Target, the peptide methionine sulfoxide reductase MsrB from Gammaproteobacteria: MSKEGWKGPLSAAAEAVTQQGATERPFTGEYLHEDRPGVYHCVVCGQALFMSETKFDAGCGWPSFFEAVSSGAVRYLKDTSHGMIRTEIRCGNCDAHLGHVFDDGPAPTGQRYCLNSVALSFEPLS

Starting binder, a 64-residue minibinder: GPTKKDVLRVLYGGYSRKYVEQLKKFVRKMSKEEQRELLIEIFKDLGVDDPEEYVDVFEKYLEQ

Here is the predicted structure of the unmutated complex.
């Protein structure tokens, strides 16, 4: 039995990422090159997390955003894997693992939210 | 296999760019075996299919 998400059962990859903390294989994510205006929702619970207007090309293997939709949309946890410190981000509503955030992002925020596409569900504006 | 560009894009995407530069200096102070073990774990954490291929390419980059 797979876990139920916002729009039906989660794929195996989405379940591995959101429930087990796995990282989506780089360069394979559905939303890596998504350019349409719209909203990215948590794949598990449907909470709005990121707007297309904050998406930018970080030149890396995962989609990147410089700002979440609100201060409560995501939750932040210290990750000390391999003796290095990263900040994990989770959905603020359902605690699904989303990815990590870094302080090497662009203006205006200086933040780079690095997300697994399978943790997101995109809703185009039109 | 991954290109040098792919390997660097994965590292810069999955970690702070500052840490990647410090990592290069840090691993050069380790034995070759210790260096390889750490790098394999890093690429496993980044979700790549074949961490050893990524490490092979990265190690050649360090030699430049």
């Amino acid at each position: 039995m797979s876990k139920e998400g916002w729009k039906g059962p989660l794929s195996a990859a989405a379940e591995a990422v959101t429930q087990q903390g796995a990282t989506e294989r780089p360069f394979t994510g559905e939303y890596l090159h998504e350019d349409r205006p719209g909203v990215y929702h948590c794949v598990v619970c449907g909470q709005a997390l990121f707007m297309s207007e904050t998406k930018f090309d970080a030149g890396c293997g995962w989609p990147s955003f410089f700002e979440a939709v609100s201060s409560g949309a995501v939750r932040y946890l210290k990750d000390t894997s391999h003796g290095m410190i990263r900040t994990e981000i989770r959905c603020g509503n359902c605690d699904a693992h989303l990815g990590h955030v870094f302080d090497d992002g662009p203006a205006p925020t200086g933040q780079r939210y690095c997300l697994n596409s399978v943790a997101l569900s995109f809703e185009p504006l039109s | 296999g991954p290109t040098k560009k792919d390997v660097l894009r994965v590292l810069y995407g999955g970690y702070s760019r500052k840490y990647v530069e410090q990592l290069k200096k840090f691993v050069r102070k380790m034995s070759k075996e210790e260096q390889r073990e750490l790098l394999i774990e890093i690429f496993k954490d980044l979700g790549v299919d074949d961490p050893e291929e990524y490490v092979d390419v990265f190690e050649k980059y360090l030699e430049q």

The target's site comprises strand residues R86, F102, R112 and C114, and loop residues T23 to F27, G59, C60, W62, H82, M84, I85 and D104. Nothing here is measured; every structure and effect is predicted. Each design changes the parent sequence, meaning the best binder so far, and only an improvement replaces that parent.

Q: Binder V10, in helix 1, rests against target P26, F27 and W62, and binder L46, in helix 3, also meets that tryptophan. What is the expected affinity change for V10→M + L46→F?

A: A large decrease. No reliable bound arrangement emerges. The larger side chains may crowd target W62, but neither can be blamed individually.

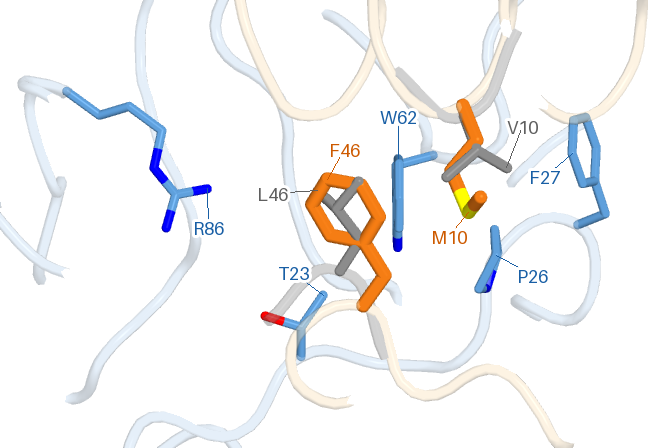
V10→M + L46→F near target P26, F27 and W62, with old side chains gray, new ones orange and target residues blue. In every panel, a dashed line is a polar contact in that particular model; the description keeps to bonds found in a majority of the models.

Q: Binder Y19, in helix 2, lies against target M84. What is Y19→Q predicted to do to binding?

A: It strengthens binding greatly, and the change is kept. Q19 hydrogen-bonds to the backbone of target I85. A flexible amide probably satisfies an exposed backbone group that an aromatic ring cannot.

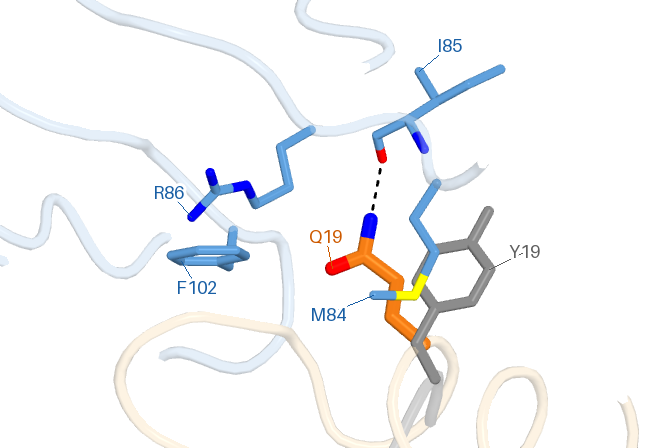
Y19→Q beside target M84, I85, R86 and F102.

Q: The backbone of binder G13, in helix 1, hydrogen-bonds to target R112. Is the computed effect of G13→H on affinity positive, negative or null?

A: Strongly negative. The binder can no longer be placed with confidence. This spot may lack room for a side chain, or need a backbone shape that glycine adopts most easily.

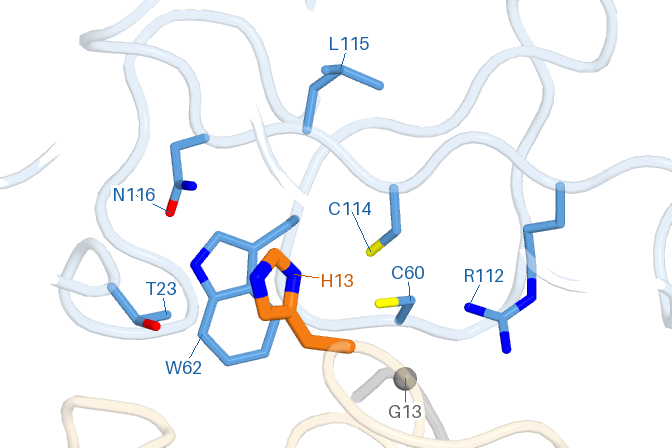
G13→H among target C60, W62, R112 and C114.

Q: Binder loop residue Y15 leans on target M84 and R86 and makes a backbone hydrogen bond to target R112. How would you summarise the modelled consequence of Y15→Q?

A: Sharply reduced binding, with no convincing complex. Glutamine likely cannot replace the broad surface that the ring offers to methionine and arginine.

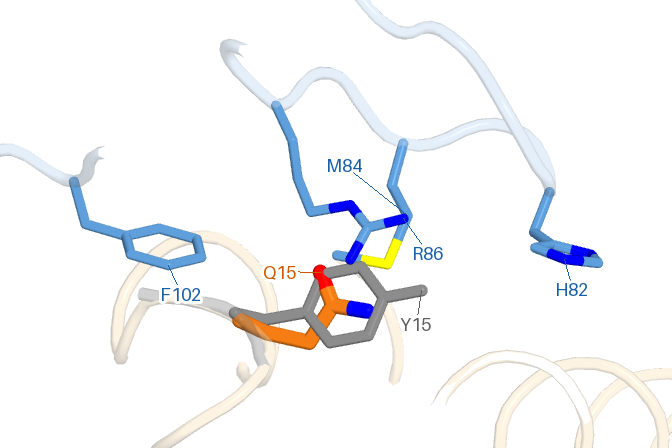
Y15→Q near target H82, M84, R86 and F102.

Q: Binder Q19 hydrogen-bonds to the backbone of target I85. Is the Q19→F design predicted to be worse at binding than the parent sequence?

A: Yes, far worse. F19 contacts target M84 but cannot make the hydrogen bond. Binder Y15 also loses its backbone bond to target R112, and binder L23 its contact with target M84. Both aromatic residues trail glutamine here, suggesting that the amide matters.

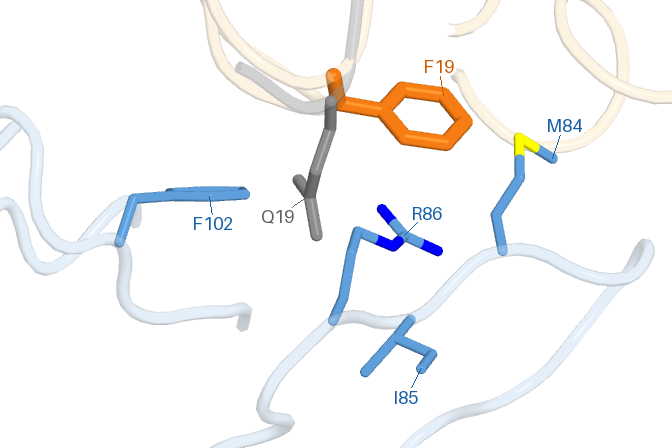
Q19→F beside target M84, I85, R86 and F102.

Q: Binder Y12, in helix 1, makes a backbone hydrogen bond to target R112, while binder E41, in helix 3, grazes target H82. After Y12→S + E41→S, is this expected to be a worse binder than the parent sequence?

A: No, it is predicted to bind better, and both changes carry forward. The serines keep the same contacts, while binder L23 leaves target M84. These contacts do not explain the gain, and neither change can claim it alone.

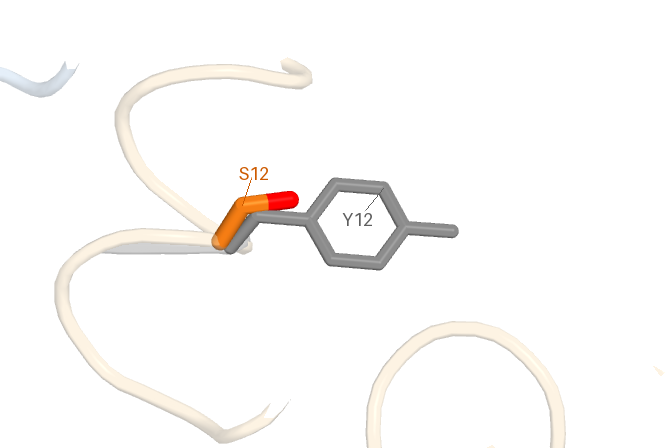
Y12→S, with no target residue close enough to draw.

Q: Binder K5, in helix 1, has no lasting contact with the target. What is the expected affinity change for K5→E?

A: None to speak of, so K5 stays. E5 also makes no lasting contact, although binder R9 loses its hydrogen bond to the target G59 backbone. The charge at position 5 seems to matter little.

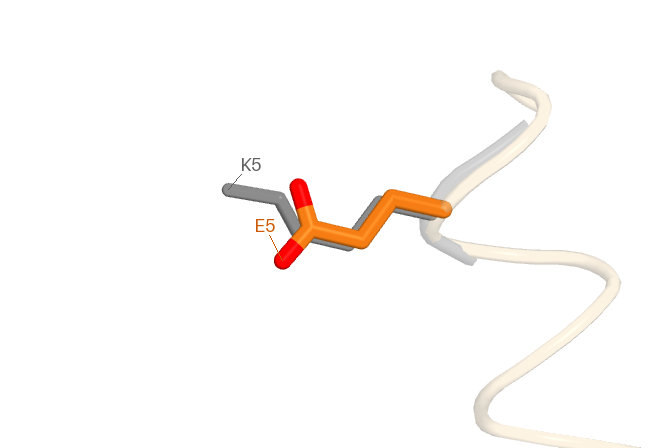
K5→E, with no target residue near enough to show.

Q: Binder V10 sits against target P26, F27 and W62, and binder G14, ending helix 1, makes a backbone hydrogen bond to target R86. What does V10→I + G14→Q do to predicted binding?

A: It weakens binding greatly. Both positions keep their contacts, and Q14 adds packing against target W62 and another hydrogen bond to target R86. Binder D45 gains a hydrogen bond to target H82 but loses its salt bridge to target R86, while binder R9 and R17 lose hydrogen bonds to target G59 and D104, respectively. Extra bulk at either position may unsettle the wider interface.

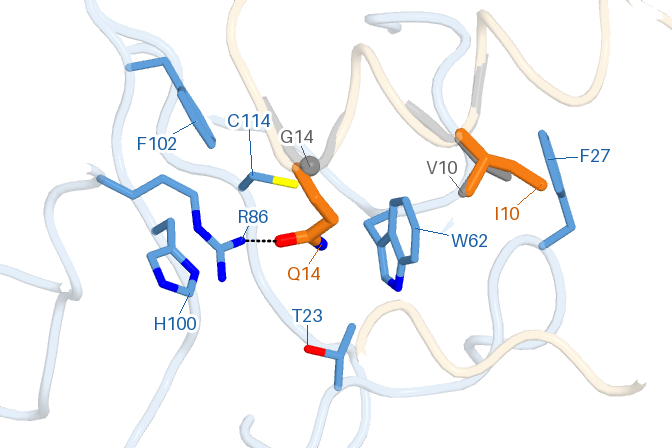
V10→I + G14→Q near target F27, W62, R86 and F102.

Q: Binder L8, in helix 1, makes no persistent target contact, and binder L38, in helix 3, only brushes target H82. Is the modelled effect of L8→F + L38→Y on affinity positive, negative or null?

A: Positive, and both changes join the parent sequence. Y38 lies against target H82 and hydrogen-bonds to its backbone, while binder Q19 gains contact with target M84. F8 still has no steady partner. Tyrosine's reach and hydroxyl offer a plausible explanation, though the two changes are not separated.

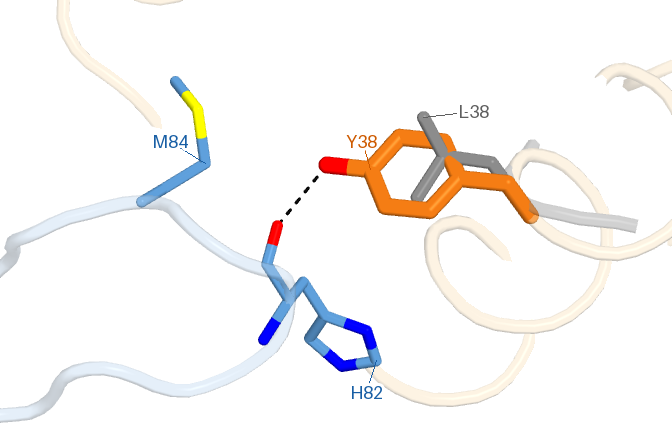
L38→Y beside target H82 and M84.

Q: Binder I42, in helix 3, contacts target H82, and binder loop residue G47 skims target T23, R25 and P26. In brief, what is the predicted consequence of I42→L + G47→I?

A: Greatly reduced binding. L42 keeps its contact, and binder S41 gains a backbone hydrogen bond to target H82. I47 now meets target P26, which binder V48 loses. Replacing glycine may distort the loop, although this design cannot assign the blame.

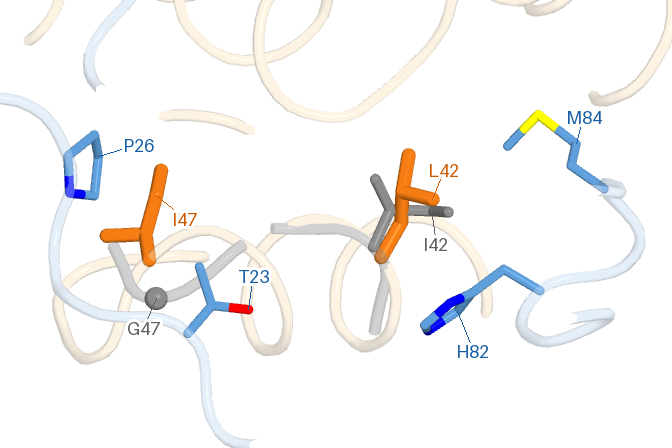
I42→L + G47→I near target T23, P26, H82 and M84.

Q: Binder V10 nestles against target P26, F27 and W62. Is the V10→L design computed to be worse at binding than the parent sequence?

A: Yes, much worse. L10 keeps target P26 and W62 but loses F27, and the hydrogen bonds from binder R9 to target G59 and binder R17 to target D104 disappear. This hydrophobic patch seems sized for valine, consistent with the designs carrying methionine or isoleucine here.

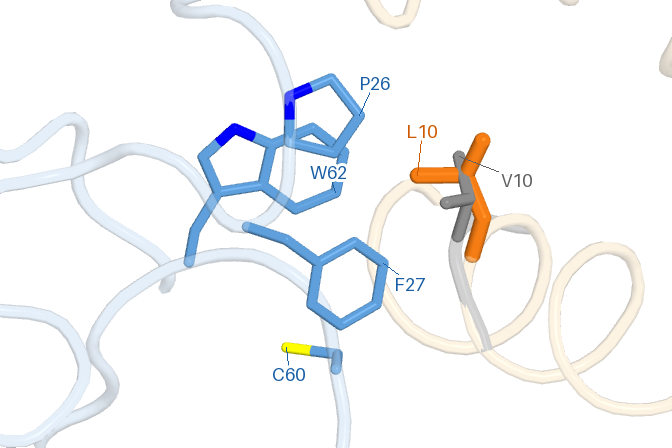
V10→L among target P26, F27, C60 and W62.

Q: Binder R9, in helix 1, lies along target F27 and G59 and hydrogen-bonds to the latter's backbone. Binder G47 lightly touches target T23, R25 and P26. After R9→N + G47→W, is this expected to be a worse binder than the parent sequence?

A: Yes, by a wide margin. Its position on the target becomes uncertain. Asparagine may be too short, tryptophan too bulky for the loop, or both.

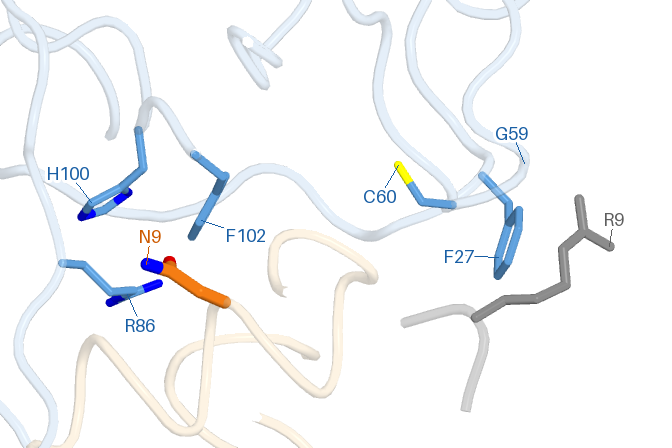
R9→N, laid onto the earlier design's pose, near target F27, G59 and C60.

Q: Binder I42 and D45, in helix 3, both touch target H82. D45 also forms a salt bridge with target R86 and a backbone hydrogen bond to target T23. What is the expected affinity change for I42→F + D45→S?

A: A decrease. F42 still meets target H82 and binder L23 regains target M84, but S45 keeps only the backbone bond. Losing the charge pair is a likely cost, though the larger ring may contribute.

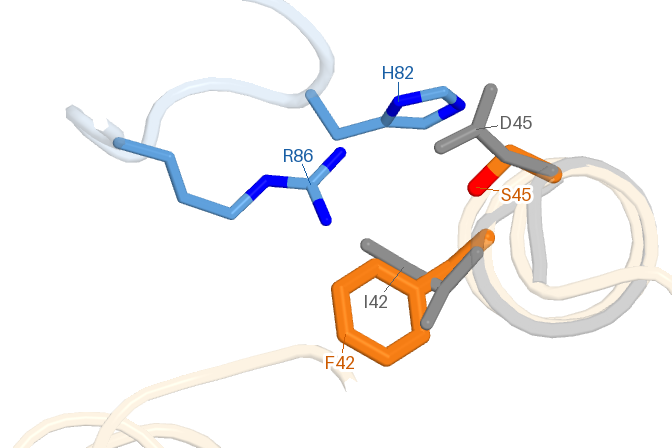
I42→F + D45→S beside target H82 and R86.

Q: Binder Y38 rests on and hydrogen-bonds to target H82, while binder D45 engages target T23, H82 and R86. What is Y38→H + D45→S predicted to do to binding?

A: It weakens binding severely. H38 scarcely reaches target H82, and binder I42 loses its packing there. S45 retains target T23 and H82 but has no salt bridge. Helix 3 probably suffers from loosening two attachments together.

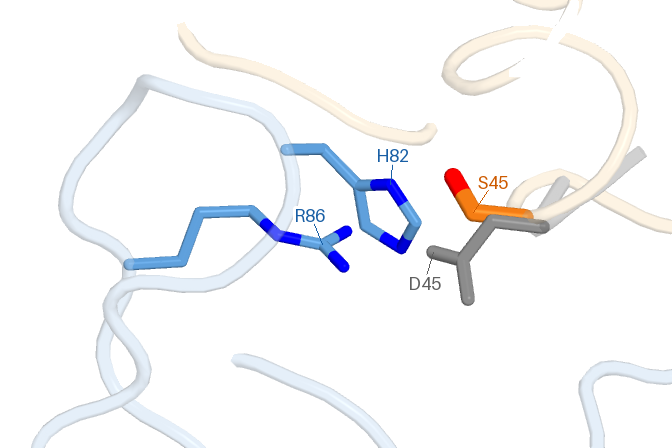
D45→S beside target H82 and R86.

Q: In the binder's loops, S16 grazes target F102, D104 and R112, and D49 lies against target R25, forming a salt bridge. Is the computed effect of S16→Q + D49→W on affinity positive, negative or null?

A: Strongly negative. Without a dependable model of the complex, the cause is uncertain. Tryptophan cannot form the salt bridge, and glutamine may crowd its loop.

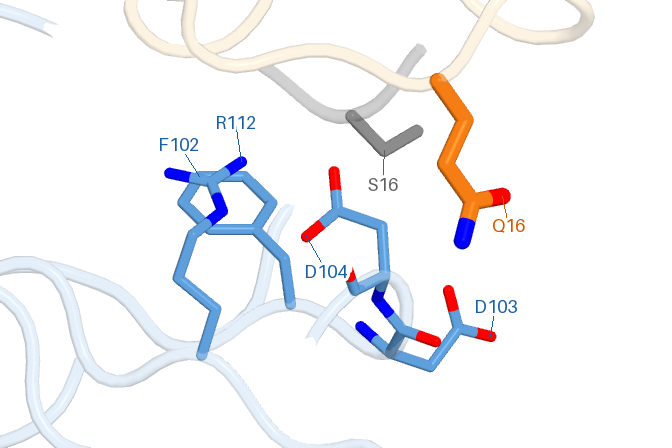
S16→Q, laid onto the earlier design's pose, near target F102, D103, D104 and R112.

Q: Binder T3, in the N-terminal loop, has no steady partner on the target. How would you summarise the predicted consequence of T3→S?

A: Essentially unaltered binding, so T3 remains. Serine also finds no partner, and such a mild change away from the interface probably disturbs little.

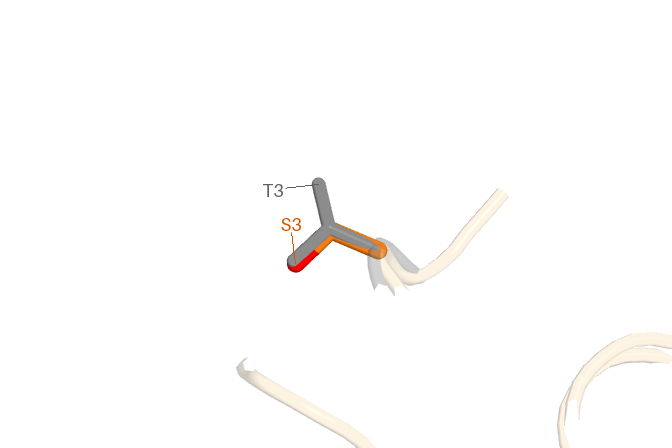
T3→S, with no target residue within drawing range.

Q: Binder Y38 lies against target H82 and hydrogen-bonds to its backbone. Is the Y38→D design expected to be worse at binding than the parent sequence?

A: Yes, it is worse. D38 makes no stable target contact. This single change supports the idea that tyrosine's length and ring are useful here.

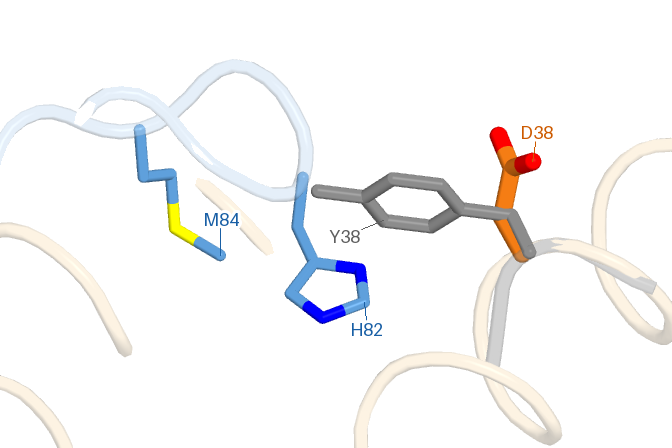
Y38→D near target H82 and M84.

Q: In the parent sequence, binder S41 hydrogen-bonds to target H82, and binder I42 presses on the same histidine. After S41→I + I42→L, is this predicted to be a worse binder?

A: No, it comes out about the same, and the parent stays. Both new residues merely brush target H82, while binder D45 gains a hydrogen bond to it, perhaps compensating.

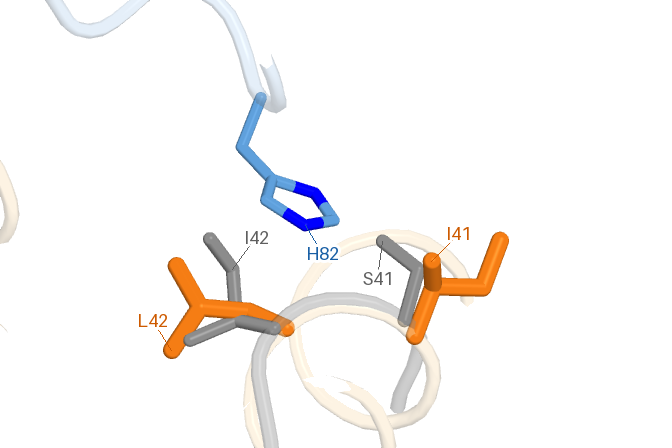
S41→I + I42→L beside target H82.

Q: Binder R9 contacts target F27 and G59 and hydrogen-bonds to that glycine's backbone. What is the expected affinity change for R9→Y?

A: A decrease. Y9 covers target F27, G59 and C60 but lacks the hydrogen bond. The added packing apparently does not replace arginine's long reach and polar tip.

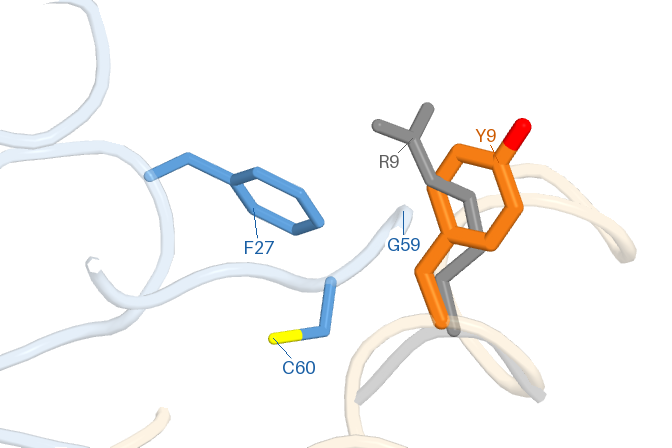
R9→Y near target F27, G59 and C60.

The best design overall carries L8→F + Y12→S + Y19→Q + L38→Y + E41→S. It is predicted to bind far better than the starting binder, with a confidently modelled interface.

Final sequence: GPTKKDVFRVLSGGYSRKQVEQLKKFVRKMSKEEQREYLISIFKDLGVDDPEEYVDVFEKYLEQ

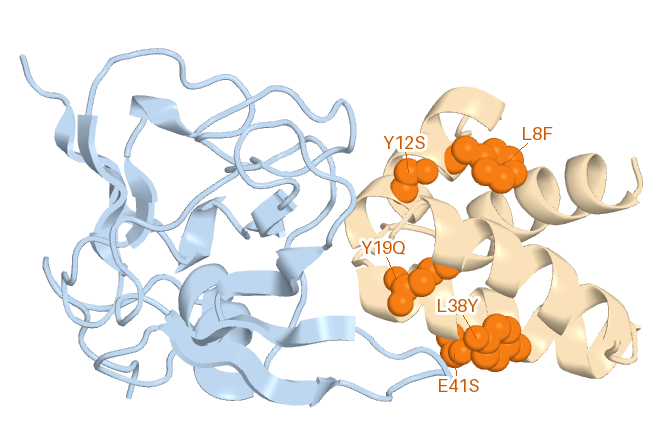
The whole final complex, with the target pale blue, the binder pale orange and side chains that differ from the start as orange spheres.

For this target, the predictions favor a close fit along binder helix 1 and the following loop: arginine at 9 to reach the target G59 backbone, compact valine at 10 against target P26, F27 and W62, glycine at 13 and perhaps 14, and tyrosine at 15 against target M84 and R86. Backbone hydrogen bonds from binder positions 12 to 15 engage target R112 and R86.

They also favor side chains that bond to exposed target backbone, with glutamine at 19 for target I85 and tyrosine at 38 for target H82. Serines at binder 12 and 41 help as a pair. Acidic residues at binder 45 and 49, facing target R86 and R25, appear worth keeping, though that evidence comes from paired changes. Binder positions 3, 5, 41 and 42 tolerate some variation. The predictions argue against extra bulk at binder 10 or 13, aromatic rings at 19, short side chains at 38 and, less certainly, large replacements for binder G47.